# A nanobody against a DUF3168 protein, one round at a time

Let's begin with a tryptophan. It sits in a loop of our target, a DUF3168 domain-containing protein from Undibacterium, with leucines and serines for neighbors. Its broad ring offers a greasy surface, and its ring NH can donate a hydrogen bond.

Here is the target, possibly a single domain: MLIEEALFTALNASPQLSALPIRPYVAGPNDAAPYIVWSEPVGKRSSSLQGDSGLANPRFQIDVYSPDVIQASQLRKAVRDAILDSPILGAVHLIEGGTYEPDTKLFRYWQDFSLWFYD

And here is our starting nanobody: QVKLEESGGGLVQAGGSLRLSCAASERTSNILLTAWFRQAPGAEREFVAVIFLKHGTTYYADSVKGRFTISRDNAKVTVYLQMNNLKREDTAVYFCAVVVTIKGEGEYTEEEYWGQGTQVTVSS

Here is the predicted structure of the unmutated complex.
């Protein structure tokens, strides 16, 4: 199973998230908020365990968007719970932040996760 | 900071068995995985086995699959590597490594810790 498929499956298993759009990189043109976007954060990642080991440590950023800050915060928690409670073996919530986007009038919470896989 | 102590290495005849132990200095509730690696002289360090805390799921390098078993004790304090039917190519320094979650200032990070290694020598 691809790591992207495992991530989507984990998010889609949450009853709070499964009815919402869950999209890679950018919301679709017809996606109404609230919605969820995931992406791979830019940056160097290094682990001495990876090499020729078969161990993989991908990182993902997962954003929730909502016009309501309370709903956005609830969705942020639902995303964290969905990933950490999933079958993904080594999932870790690293760091998070939030902002308001005035052009779209949406609150945004983003969260970075570290995932461990064996392939 | 987590300190790891490997033990159980030594000299053994081909076909024999050894059990390596990796004990962590702190409680293991924040350890995500424990892995064994090995390094023969002049070679690169190679993966041997891993156990994830979650469900005790294990994976092995093809070269040791069926001969080696990684496990942890009921208290999750010590991780073992049972090595059966040892071969001359198993001769190496064996290292355990852990990945732990560390609470930083306002966030969590992952940290890797390595033991100092224990020598395994397989003779004919």
């Amino acid at each position: 199973m691809l790591i992207e498929e495992a991530l989507f499956t984990a998010l889609n298993a949450s009853p709070q998230l499964s009815a919402l759009p869950i999209r890679p990189y950018v919301a679709g043109p017809n996606d109404a908020a609230p919605y969820i976007v995931w992406s791979e954060p830019v940056g160097k990642r290094s682990s001495s365990l990876q090499g020729d080991s078969g161990l993989a440590n991908p990182r993902f950023q997962i954003d929730v968007y909502s016009p309501d800050v309370i709903q956005a915060s609830q969705l942020r928690k639902a995303v964290r719970d969905a990933i950490l409670d999933s079958p993904i073996l080594g999932a870790v919530h690293l760091i998070e932040g939030g902002t308001y986007e005035p052009d779209t009038k949406l609150f945004r919470y983003w969260q970075d996760f570290s995932l461990w896989f064996y392939d | 900071q987590v300190k790891l102590e490997e033990s159980g290495g030594g000299l053994v005849q081909a076909g024999g068995s050894l059990r390596l132990s990796c004990a962590a200095s702190e409680r293991t509730s924040n350890i995500l995985l424990t892995a064994w690696f090995r390094q023969a002289p002049g070679a690169e360090r190679e993966f041997v086995a891993v156990i994830f805390l979650k469900h005790g799921t294990t994976y092995y390098a093809d070269s040791v699959k069926g001969r080696f078993t990684i496990s942890r004790d009921n208290a999750k304090v010590t991780v073992y590597l049972q090595m059966n039917n040892l071969k001359r190519e198993d001769t190496a320094v064996y290292f355990c490594a852990v990945v732990v979650t560390i609470k930083g200032e306002g966030e969590y990070t992952e940290e890797e810790y390595w033991g100092q290694g224990t020598q395994v020598t397989v003779s004919s």

Numbering runs sequentially along each chain, with no antibody scheme, and our tryptophan is the target's Trp116. All the structures and outcomes here are model predictions, not experimental findings. Each round mutates the binder and compares it with the parent, the best design so far.

## Round 1: K54R

In CDR2, Lys54 hydrogen-bonds to the target backbone at Leu84, Ser86 and Ile88, and touches Leu89. With arginine, predicted binding is stronger, and this becomes the parent.

Arg54 keeps the Leu84 bond, lies against that residue and forms a salt bridge with the target's Asp85. The binder's His55 also gains bonds to the Leu84 and Asp85 backbone. Arginine's longer reach plausibly suits this helix end.

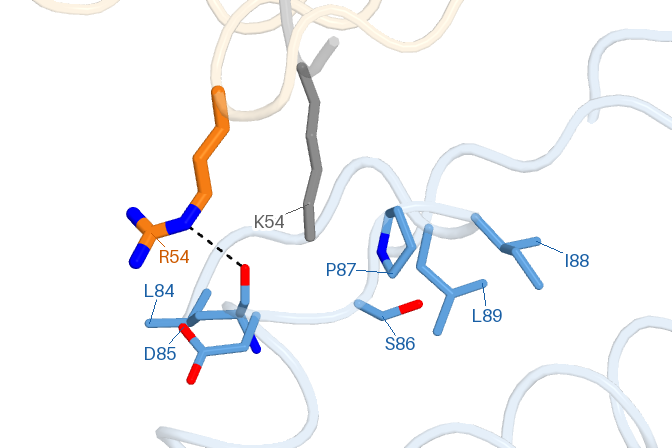
K54R beside target residues Leu84 to Leu89, with the old side chain gray, the new one orange and the target blue. The close-ups each come from a single predicted structure, whose polar contacts are dashed; the text follows the consensus of the predictions, so the two can differ.

## Round 2: F52W and A97G

Phe52 in CDR2 rests against the target's Leu55, Leu89, Gly90 and Trp116, while Ala97 in CDR3 meets Leu49. The pair is predicted to be neutral, so the parent stays.

Trp52 adds the target's Phe117 and a bond to the Ile88 backbone, but Gly97 loses Leu49. A gain may cancel a loss, or neither may matter much.

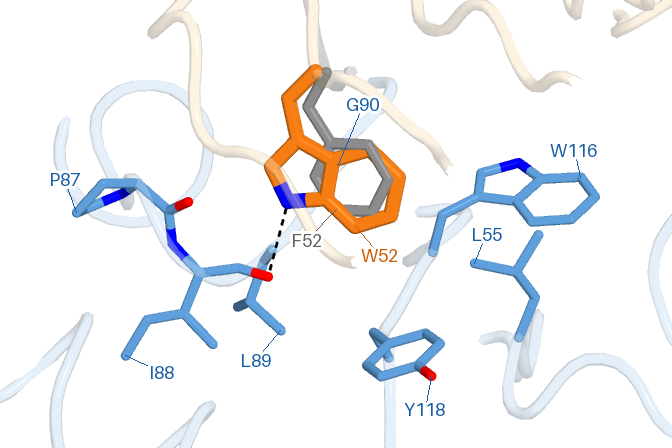
F52W among the target's Leu55, Ile88, Leu89 and Trp116.

## Round 3: V50I, F52N, T101R and E112V

Besides Phe52, we change Val50, which grazes the target's Leu55, and Thr101, which touches Val92. We also change CDR3's Glu112, which hydrogen-bonds to the target's Ser47 and Ser48 and meets Leu49. This variant is predicted to bind more weakly.

Ile50 reaches Leu55 and Leu89, and Arg101 keeps Val92. But Asn52 trades the ring's packing for a bond to the Leu89 backbone, and Val112 retains only Leu49. Either loss could be responsible.

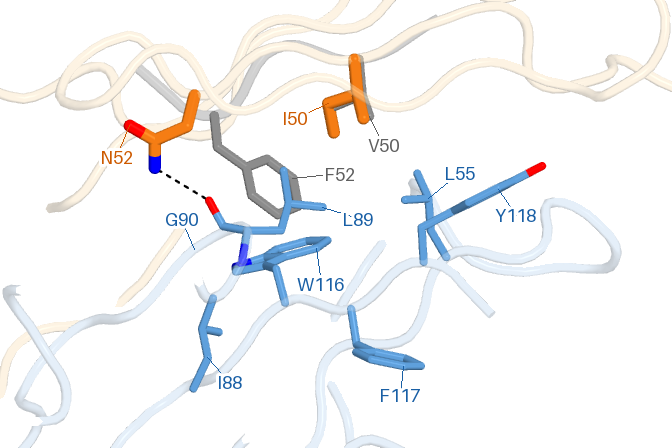
F52N and V50I near the target's Leu55, Leu89 and Trp116.

## Round 4: F52Y

Now we simply add a hydroxyl to Phe52, in its hydrophobic patch beside the target's Trp116. The mutation is predicted to be harmless, with no gain, and we keep the parent.

Tyr52 bonds to the Trp116 backbone but gives up packing against Leu55 and Trp116, apparently an even trade.

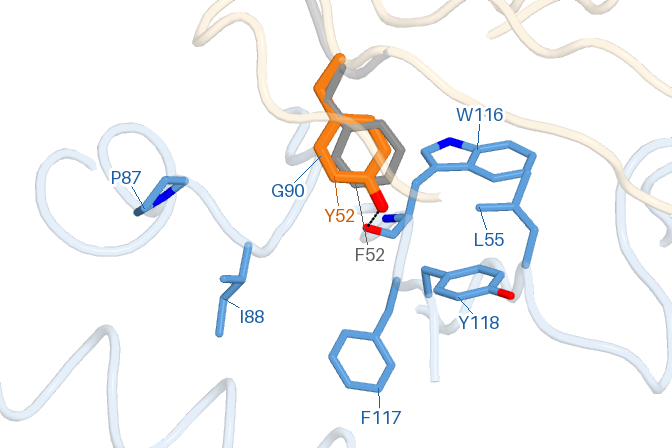
F52Y with the target's Leu55, Gly90 and Trp116.

## Round 5: L33N and R54K

Leu33 in CDR1 leans on the target's Trp116, and Arg54 pairs with Asp85. Together, these mutations are computed to be strongly unfavorable.

Asn33 only skims Leu49 and Trp116, and Lys54 holds just the Leu84 backbone. Undoing round 1 presumably costs something, and a polar amide likely makes a poor cover for a tryptophan.

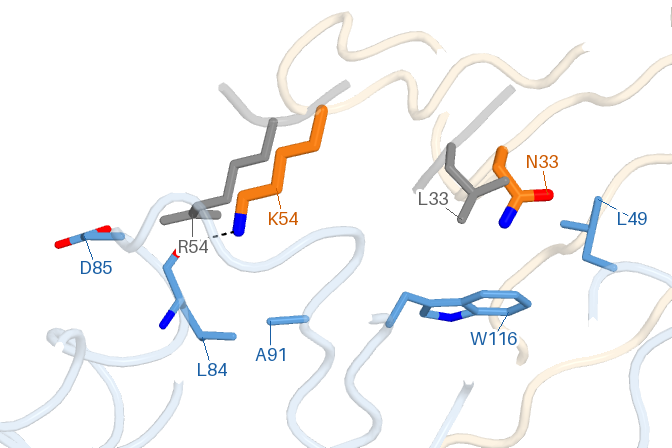
R54K and L33N with the target's Leu49, Leu84, Asp85 and Trp116.

## Round 6: T34S, E105P, E107Y and E110V

Thr34 and Glu105 have no stable target contact. In CDR3, Glu107 touches the target's Ile95, while Glu110 pairs with Arg45 and hydrogen-bonds to Ser114 and Trp116. Predicted binding is weaker.

Ser34 and Pro105 remain out of contact, and Tyr107 keeps Ile95. Val110 exchanges its polar partners for the target's Val92, making it our leading suspect, though proline could also disturb the loop.

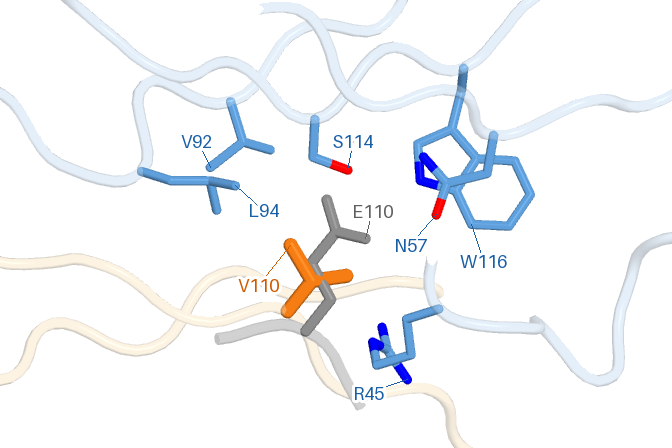
E110V among the target's Arg45, Val92, Ser114 and Trp116.

## Round 7: F52I, T57R, Y108F and E112Q

Here we replace Phe52 in its hydrophobic patch and Glu112 at the target's serines. We also replace Thr57, which engages the target's Pro87, and Tyr108, which pairs backbone to backbone with Leu94. The set is predicted to be severely deleterious.

No reliable binding geometry emerges, so there are no new contacts to read, and we cannot single out a culprit.

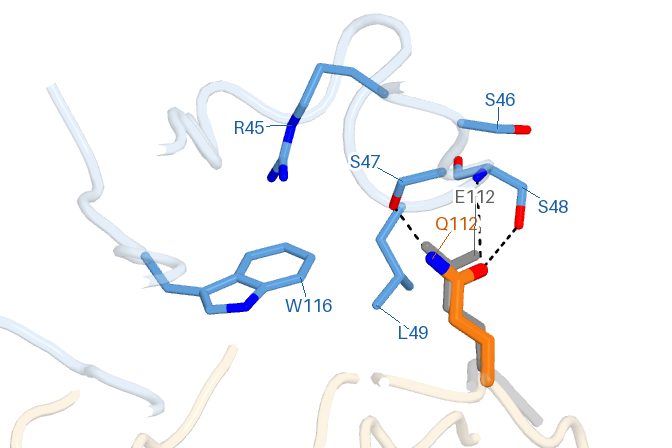
E112Q near the target's Ser47, Ser48 and Leu49.

## Round 8: E107I and E112S

Glu107 lies against the target's Ile95, and Glu112 bonds to Ser47 and Ser48. Replacing both is predicted to be harmful.

Ile107 preserves its contact, whereas Ser112 merely brushes Ser48 and Leu49. Serine can hydrogen-bond, but it is probably too short to do glutamate's job here.

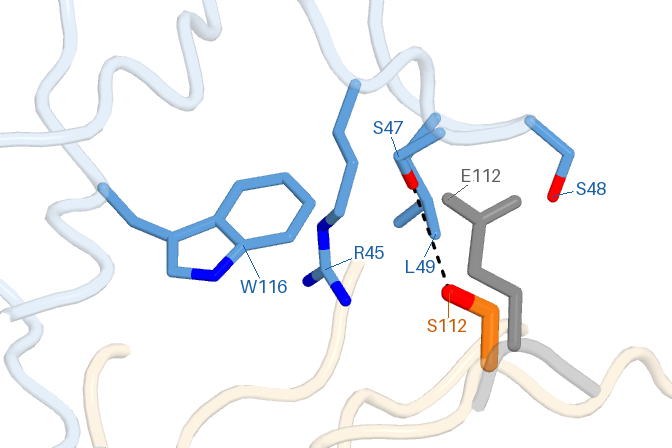
E112S beside the target's Ser47, Ser48 and Leu49.

## Round 9: Y59G and G106Y

Tyr59 in CDR2 rests against the target's Tyr118, and Gly106 in CDR3 grazes Leu94 and Ile95. The result is computed to be unfavorable.

Gly59 hardly reaches Tyr118, and Tyr106 finds no lasting partner. The binder's Phe47 and Phe52 also lose the target's Leu55, so removing the ring may loosen its neighbors.

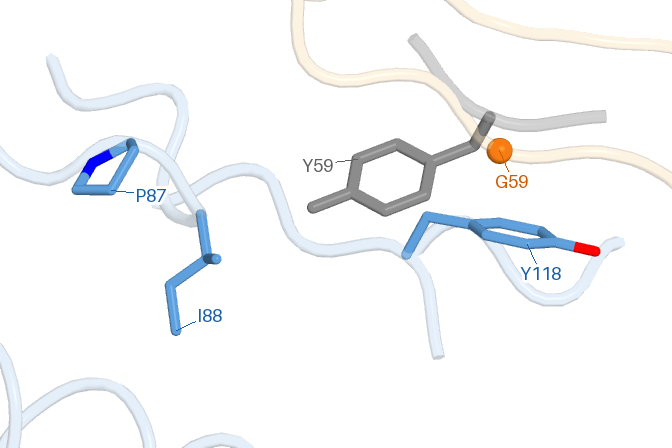
Y59G with the target's Pro87, Ile88 and Tyr118.

## Round 10: L33F, R54G, Y59W and Y108R

These binder residues face the target's Trp116, Asp85, Tyr118 and Leu94, respectively. The variant is predicted to bind more weakly.

Phe33 covers Leu49 and Trp116, Trp59 spreads from Leu55 to Tyr118, and Arg108 keeps the backbone pairing while adding Val92. Gly54, however, lets go of the target. Perhaps the extra packing cannot repay that loss, or perhaps the bigger rings crowd the site.

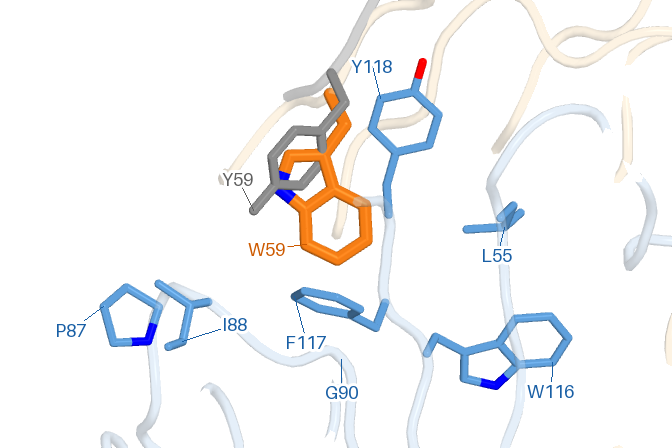
Y59W near the target's Leu55, Trp116, Phe117 and Tyr118.

## Round 11: G106Y

This time we change only Gly106, on the fringe of the target's Leu94 and Ile95. The mutation is predicted to be neutral, and the parent stands.

Tyr106 just skims Ile95. That points to Y59G as the likely cost in round 9.

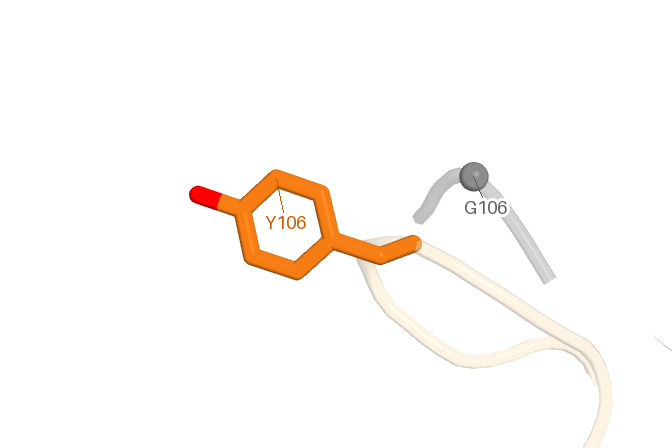
G106Y, with no target residue close enough to draw.

## Round 12: F52Y and Y108N

Phe52 sits beside the target's Trp116, and Tyr108 meets Leu94 through both backbone pairing and packing. This pair is predicted to be beneficial, and we carry both mutations forward.

Tyr52 again bonds to the Trp116 backbone. Asn108 preserves the Leu94 pairing and adds a bond to the backbone of the target's His93. Since F52Y alone made no difference, the gain probably comes from Asn108 or the combination. A small amide is well suited to a strand's exposed backbone.

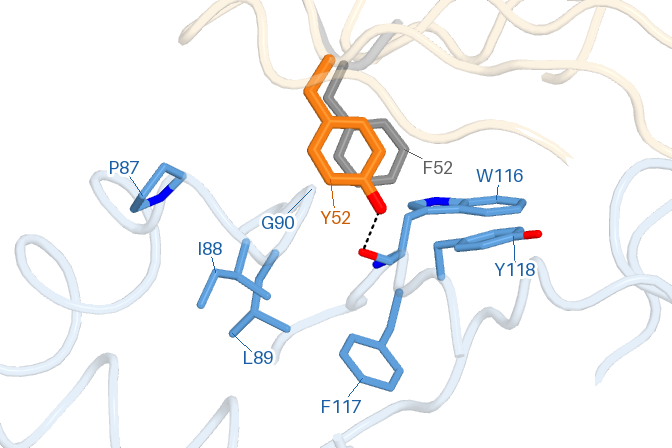
F52Y among the target's Ile88, Leu89, Gly90 and Trp116.

## Round 13: E107Y

We return to Glu107, still touching the target's Ile95. Predicted binding is essentially unchanged, so glutamate stays.

Tyr107 makes the same contact, suggesting that charge matters little here. It also makes E107Y an unlikely cause of the decline in round 6.

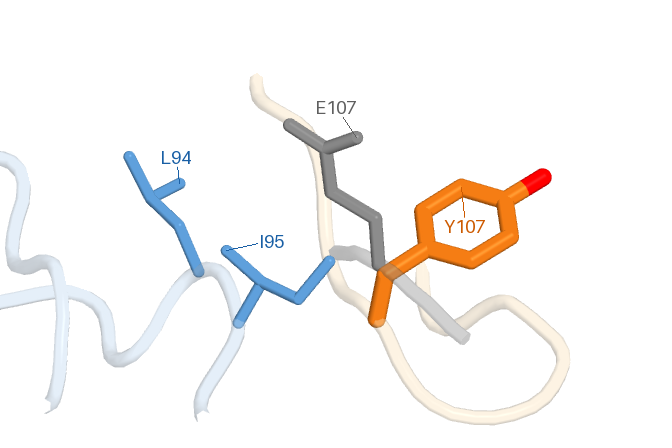
E107Y next to the target's Leu94 and Ile95.

## Round 14: L33Q, Y52W, G106D and E110W

Leu33, Tyr52 and Glu110 all engage the target's Trp116, while Gly106 is peripheral. Predicted binding is far weaker.

The nanobody shifts on the target. Trp52 and Trp110 make broad contacts and Asp106 grazes Ile95, but Gln33 leaves Trp116, and Arg54 loses its salt bridge. Plentiful contacts need not mean a good fit: a polar residue at 33 and extra bulk may both disrupt this patch.

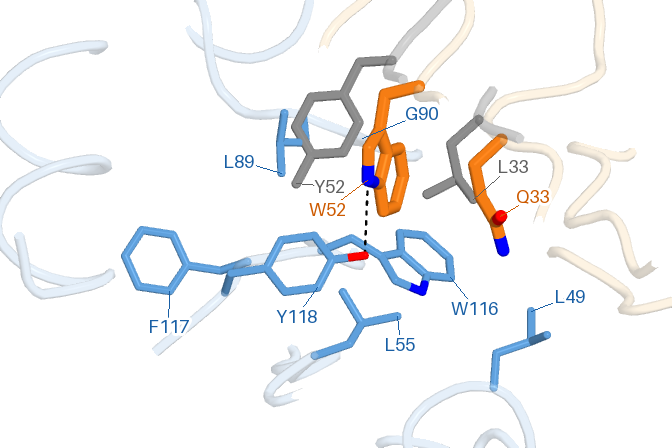
Y52W and L33Q around the target's Leu49, Leu55 and Trp116.

## Round 15: L32T, A97L, N108L and E110D

Leu32 in CDR1 spans the target's Gly90, Val92 and Trp116, and Ala97 meets Leu49. Asn108 bonds to the His93 and Leu94 backbone, and Glu110 to Ser114 and Trp116. The combination is predicted to be deleterious.

Thr32 keeps only Val92, Leu97 scarcely meets Leu49, and Leu108 forfeits the His93 bond. Asp110 retains its hydrogen bonds and pairs with the target's Arg59. Several modest losses may add up.

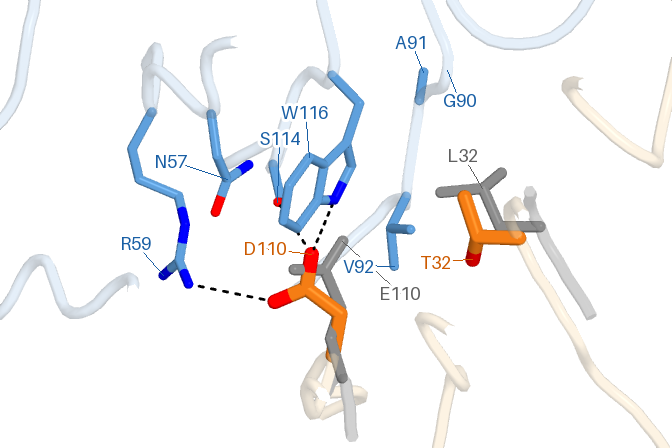
E110D and L32T with the target's Arg59, Val92, Ser114 and Trp116.

## Round 16: L32V, L53S, Y59F and G104H

Leu32 reaches across to the target's Trp116, and Tyr59 touches Tyr118. Leu53 and Gly104 have no stable contacts. This variant is predicted to bind more tightly and becomes the parent.

Phe59 keeps Tyr118 and adds the target's Ile88, while Tyr52 now lies against Trp116. Val32 touches only Val92, and Ser53 and His104 remain free. Better aromatic packing is plausible, but no mutation is isolated. Notice that Arg54 loses its salt bridge, so that pairing seems dispensable.

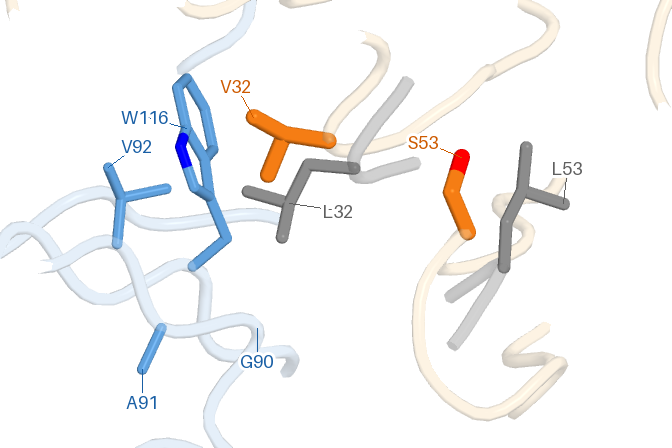
L32V and L53S, with the target's Gly90, Val92 and Trp116.

## Round 17: L33N

Here we change only Leu33, lying against the target's Trp116. The mutation is predicted to be very harmful.

Asn33 makes only glancing contact with Leu49 and Trp116. Although similar to leucine in size, it is polar and probably cannot replace that hydrophobic packing. This fits the large declines with asparagine in round 5 and glutamine in round 14.

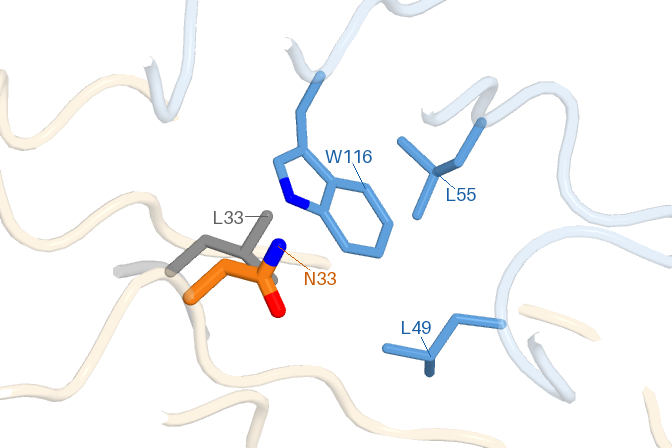
L33N facing the target's Leu49, Leu55 and Trp116.

## What this target wants

The best design comes from round 16 and carries L32V, F52Y, L53S, K54R, Y59F, G104H and Y108N. Its interface is modelled with confidence, and its predicted binding is far stronger than at the start.

Its sequence is: QVKLEESGGGLVQAGGSLRLSCAASERTSNIVLTAWFRQAPGAEREFVAVIYSRHGTTFYADSVKGRFTISRDNAKVTVYLQMNNLKREDTAVYFCAVVVTIKHEGENTEEEYWGQGTQVTVSS

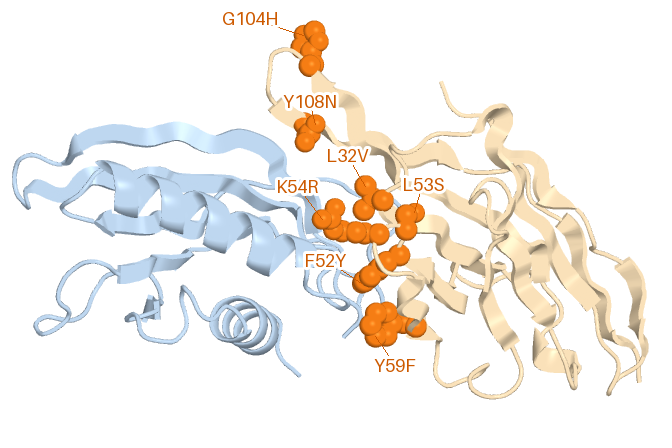
The whole final complex, with the target pale blue, the binder pale orange and side chains that differ from the start as orange spheres.

The predictions favor a hydrophobic center around the target's Trp116, with the clearest evidence for leucine at binder position 33. They favor aromatic rings at 52 and 59, beside the target's Trp116, Ile88 and Tyr118. The binder's Phe37, Phe47, Val99 and Trp114 complete the cover over Leu49 and Leu55, though they are never varied.

Around that center, the predictions favor polar anchors. Arginine at binder position 54 sits against the target's Leu84, and asparagine at 108 follows the His93 and Leu94 backbone. Glutamate at 110 bonds to the target's Ser114 and Trp116, and glutamate at 112 to Ser47 and Ser48. The case for these CDR3 residues rests on combined mutations, while positions 106 and 107 tolerate tyrosine without benefit.

Above all, the predictions argue against a polar amide at 33. More tentatively, they argue against removing the rings at 52 and 59, stripping the anchors of their hydrogen bonds, or adding bulk merely to touch more of the target.